# Side-chain changes in a minibinder against a Bacillaceae group-specific protein

The target was a protein from the Bacillaceae annotated as a group-specific protein, possibly represented here by a single domain.

Target sequence: MKFYIASSLSNKEQVRYLASRLEEKGFLHTYDWTKNENVNTLEKLAAIGEAEKAAVMDANFFILVLPGGFGSHTELGMAIGSGKRIYIYSASNEPFNPEKTTTFYHIDGISKFVGDFDQFVGHIIKMELAYNA

The site comprised an exposed strand (S111 to V114), the loops around it (including D108 and D116), and a helix running through Q119, H123, K126, M127 and Y131. The binder was a 93-residue miniprotein.

Starting sequence: DLLEELEELLERLREMFNGRLDATIKPVDDGDDDDDKQTYEIEFTLDGNQYFWTVTRKNLPNFERMARVMVEEYLERRRRDRRRDRRDRRRRR

The binder's third strand paired with the target strand, and its second helix lay against the target helix. All structures and effects on binding described here were computed, and none was measured. Each variant was built from, and compared with, the best design so far, called the incumbent. Every change was made in the binder.

## The paired strand and neighbouring helix

Q50→R + R65→K + E73→R ranked worse than the starting design. Binder Q50 had made a backbone hydrogen bond with target V114, R65 had rested against target Y131, and E73 had hydrogen-bonded to target H123 while touching K126. The variant could not be placed reliably. An arginine beside target K126 may have been repelled, but the three changes were not separated.

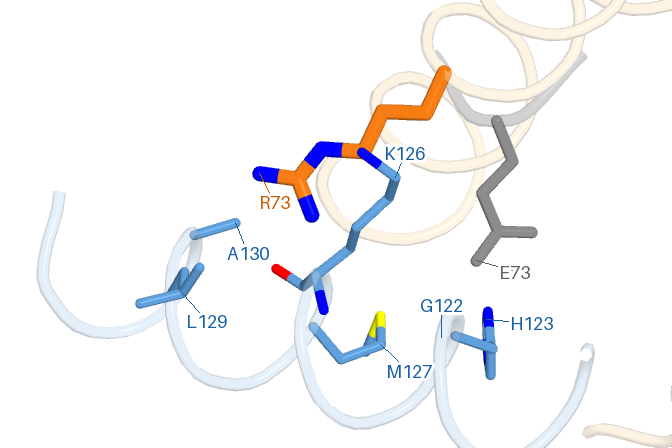
E73→R, overlaid on the earlier pose near target H123, K126 and M127, with the old side chain in gray, the new one in orange and target residues in blue. The close-ups each come from a single predicted structure, whose polar contacts are dashed; the description keeps to bonds found in a majority of the models.

T39→L + M70→I ranked better and became the incumbent. Binder position 39, in a loop, had no stable target contact before or after. At position 70, isoleucine packed against target H123, which methionine had only grazed. Binder W53 also exchanged contacts with target G109 and I110 for a hydrogen bond to S111, and binder T56 gained a backbone hydrogen bond to target D108. Firmer packing by the branched side chain is a plausible explanation, although neither change was tested alone.

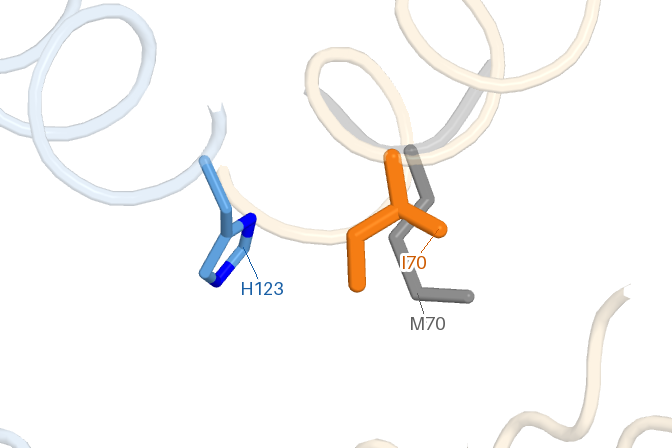
M70→I beside target H123.

With F52→L, predicted affinity was essentially unchanged, and the incumbent stayed. Leucine kept the backbone hydrogen bond to target K112 and the packing against F96 and K112, but no longer reached V114. The two hydrogen bonds just gained were also lost. An aromatic ring appeared dispensable at this strand position.

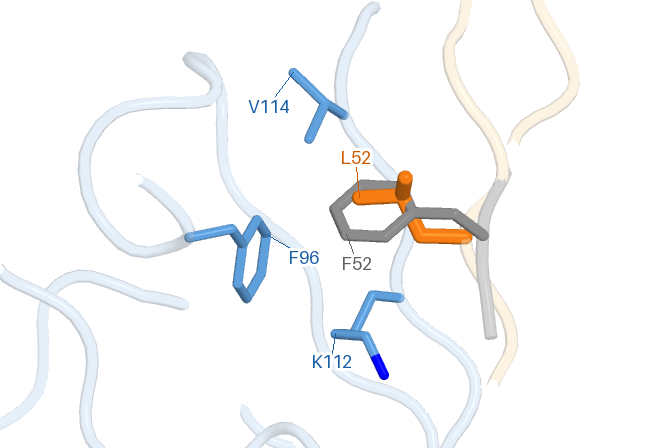
F52→L among target F96, K112 and V114.

N49→Y + Q50→Y + Y51→T ranked far worse. Binder N49 had touched target F113 and hydrogen-bonded to Q119 and the D116 backbone, Q50 had paired with target V114, and Y51 had covered target F113 and H123. No dependable complex emerged. Replacing a compact amide and removing the neighbouring ring may both have disrupted this end of the strand.

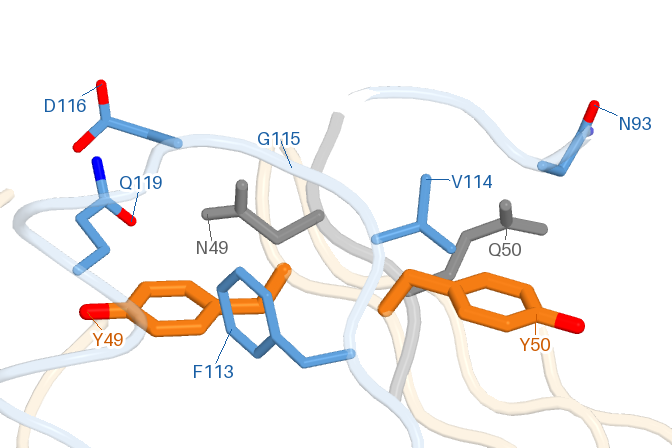
N49→Y + Q50→Y, overlaid on the earlier pose near target N93, F113, V114, D116 and Q119.

## Around target Q119 and D116

R77→N was expected to reduce affinity. In the incumbent, this arginine on the binder helix hydrogen-bonded to target Q119. The variant's placement was uncertain, but asparagine may simply have been too short to supply the same bond.

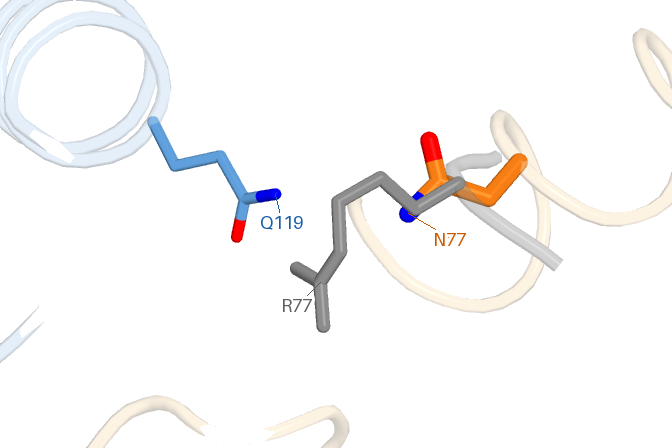
R77→N with target Q119.

For N49→L + T56→L + E76→V, predicted affinity was much lower, and no credible binding arrangement was found. All three original side chains had made polar contacts: binder N49 with target D116 and Q119, T56 with target D108, and E76 through a salt bridge with target K126. Hydrocarbon side chains can form none of these, which probably explains the combined loss.

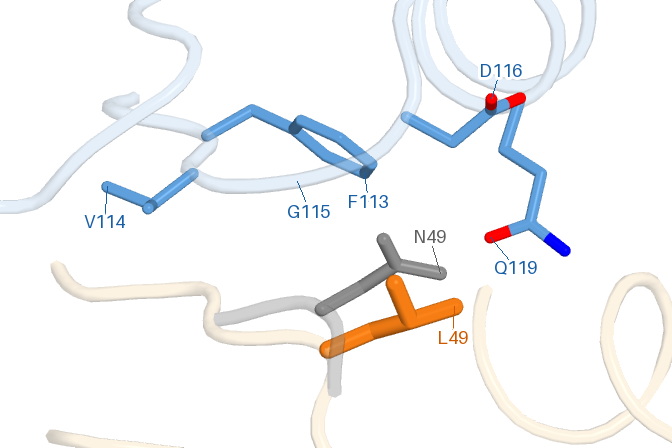
N49→L near target F113, D116 and Q119.

R77→D ranked worse, again without a well-defined complex. Aspartate is short and cannot donate a hydrogen bond to target Q119 as arginine can. Because neutral asparagine had also ranked worse, the loss of arginine's reach or positive charge seemed a likelier cause than the added negative charge alone.

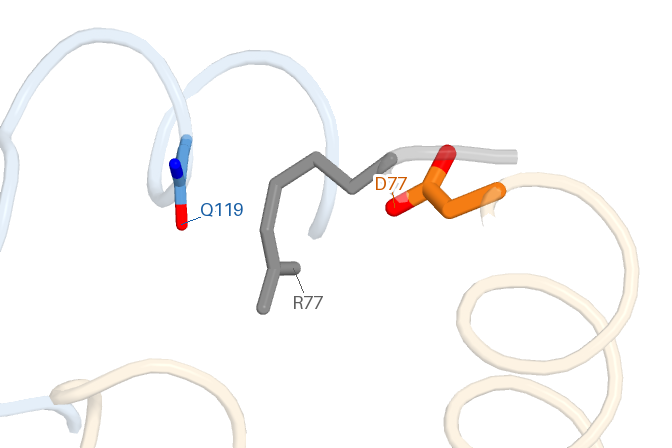
R77→D with target Q119.

G48→I lowered predicted affinity. The glycine lay in the loop preceding the binder strand and only brushed target V114, so lost contacts do not explain the result. The variant's position was unresolved. A bulky, branched residue may have crowded the site or disfavored a turn that glycine allowed.

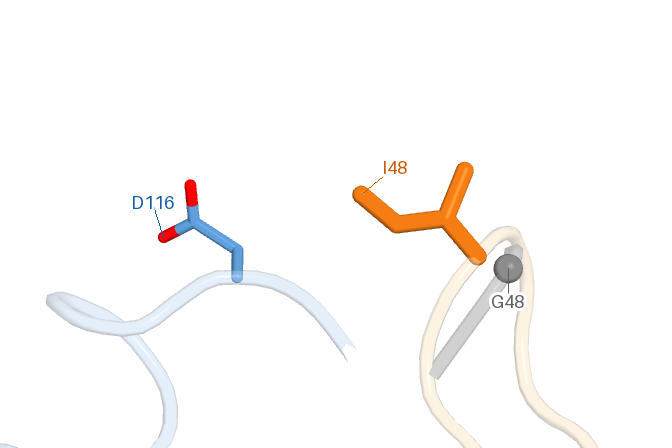
G48→I near target D116.

## Strand pairing and the face of the target helix

T54→I + V69→L ranked much worse and gave no trustworthy model of the complex. Binder T54 had paired through its backbone with target G109, while V69 had sat against target K126 and M127. Both replacements were larger and the first removed a hydroxyl, so either crowding or lost polarity could have contributed.

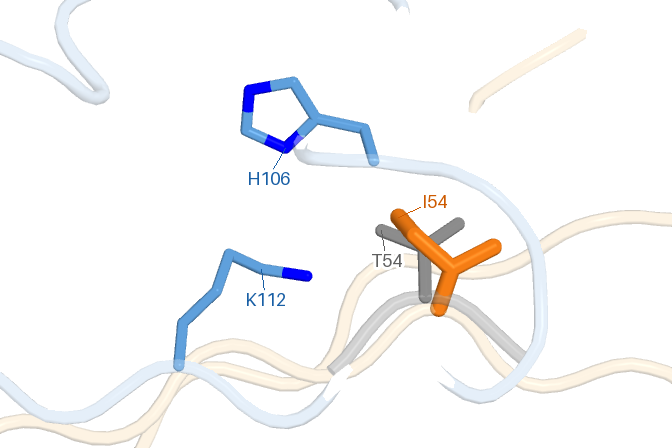
T54→I near target H106 and K112.

V69→A + R77→E was expected to reduce affinity sharply, and its binding geometry was likewise uncertain. Alanine offered less surface to target K126 and M127 than valine had, and glutamate replaced the arginine bonded to target Q119. Since replacing R77 had already proved unfavorable, the contribution of position 69 remained unclear.

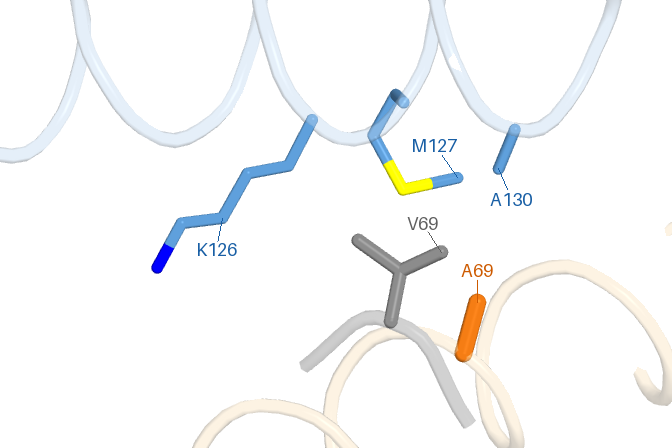
V69→A facing target K126, M127 and A130.

M66→H raised predicted affinity and was carried forward. Methionine on the binder helix had packed against target M127. Histidine kept that contact, added packing against target Y87 and hydrogen-bonded to target S111. A ring with polar nitrogens appeared to suit this partly polar spot between the target's sheet and helix.

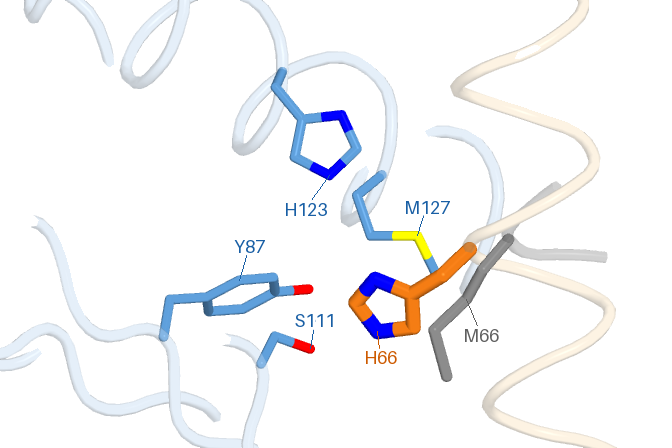
M66→H among target Y87, S111, H123 and M127.

## Binder loops and the target D108 region

D47→N ranked level with the incumbent and was not adopted. The aspartate, in a binder loop, had no persistent target contact, and asparagine only just reached target Q119. Binder V69 meanwhile lost its packing against target H123. Removing this peripheral charge seemed to matter little by itself.

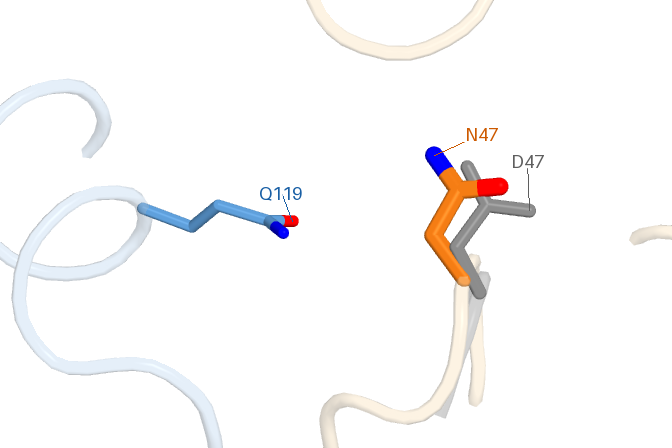
D47→N near target Q119.

D47→N + F52→L + N59→S ranked far better and became the incumbent. Binder N47 stayed clear of the target, and L52 again kept target K112, with packing on F96 in place of V114. At position 59 of the binder helix, serine preserved the hydrogen bond to target D108 without asparagine's additional packing. Binder H66 switched its hydrogen bond from target S111 to H123, and Q50 lost one to target N93.

The first two changes had each been neutral alone, which pointed to the smaller serine or to a cooperative effect. N59→S was never isolated, however, and the contacts did not account for so large a gain.

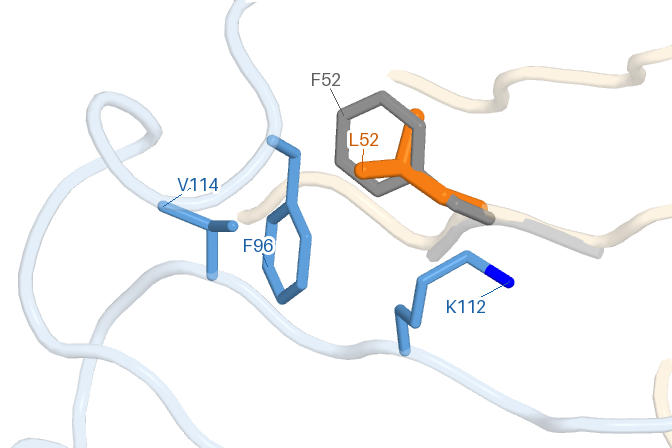
F52→L with target F96, K112 and V114.

D30→P left predicted affinity about the same, and the incumbent was retained. Neither residue made lasting contact with the target, and this binder loop apparently tolerated proline's restricted backbone.

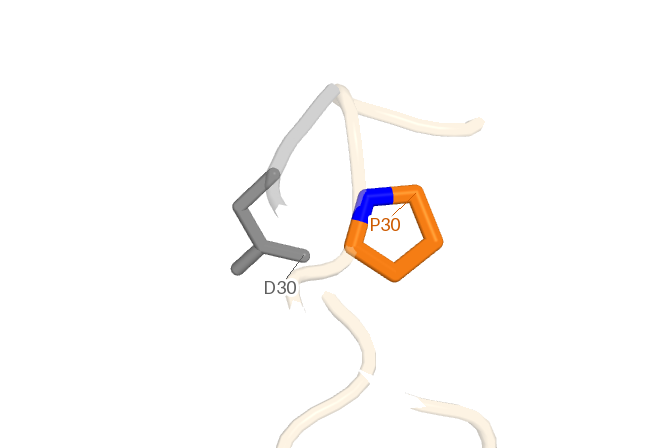
D30→P, with no target residue close enough to be drawn.

## Target K126 to Y131

R65→L was expected to enhance affinity and was adopted. Arginine had lain against target M127 and Y131. Leucine kept both contacts and added A130, while binder N62 gained a hydrogen bond to target Y131. This largely nonpolar patch probably suited a compact hydrophobic side chain better than a long, charged one.

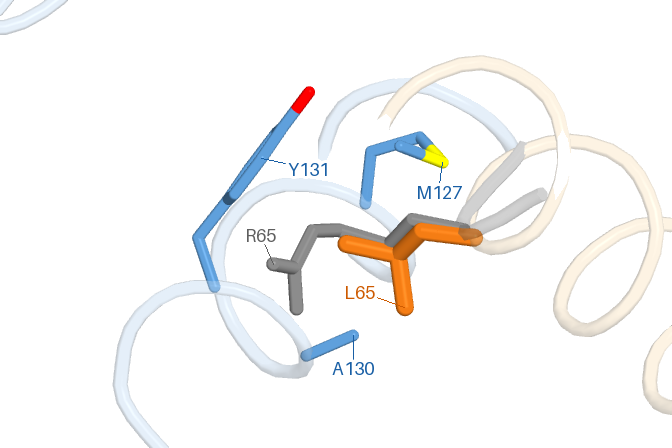
R65→L against target M127, A130 and Y131.

E76→D made no appreciable difference to the ranking and was not kept. The shorter acid preserved the salt bridge with target K126, and binder Q50 gained packing against target V114. Charge appeared to matter more here than side-chain length.

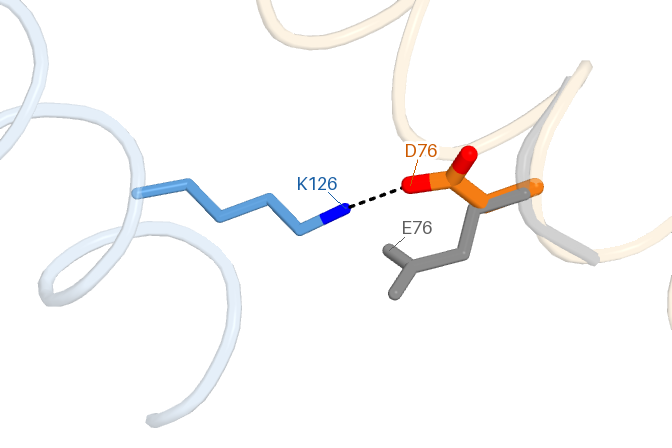
E76→D with target K126.

## What the target favors in a binder

The best design overall carried T39→L + D47→N + F52→L + N59→S + R65→L + M66→H + M70→I. It ranked far better than the start and had a confidently predicted interface.

Final sequence: DLLEELEELLERLREMFNGRLDATIKPVDDGDDDDDKQLYEIEFTLNGNQYLWTVTRKSLPNFELHARVIVEEYLERRRRDRRRDRRDRRRRR

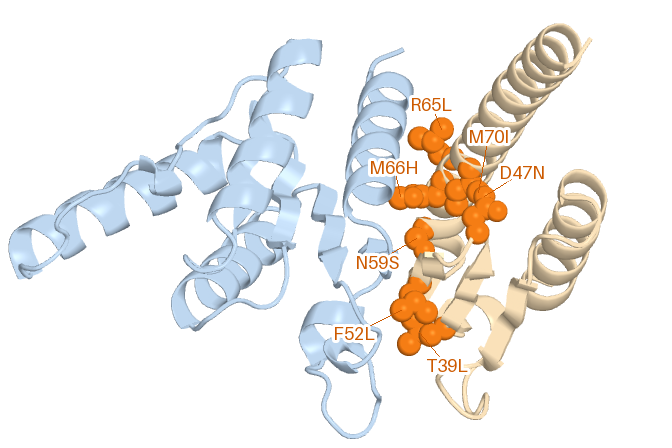
The final complex, with the target in pale blue, the binder in pale orange and side chains that differ from the start as orange spheres.

The predictions favored a binder strand paired with target G109, K112 and V114 through positions 54, 52 and 50. Along it, the best design held an amide at 49 for target D116 and Q119, an aromatic ring at 51 over F113 and H123, and a hydrophobe at 52 against F96. Small hydroxyl-bearing residues at 54, 56 and 59 surrounded target D108. Support for these choices came mostly from modelled contacts and combined changes.

On the binder helix, single changes favored leucine at 65 for the target's M127, A130 and Y131 patch, and histidine at 66 for packing combined with hydrogen bonding. Valine at 69 and isoleucine at 70 packed against the target helix, and acids at 73 and 76 met target H123 and K126, with either length tolerated at 76.

The predictions argued against isoleucine in place of binder G48 and against short replacements for R77, even though neither residue was among the final model's main contacts. They also disfavored combinations that stripped out polar anchors, placed a positive charge beside target K126 or resized V69, although no individual change within those sets could be held responsible.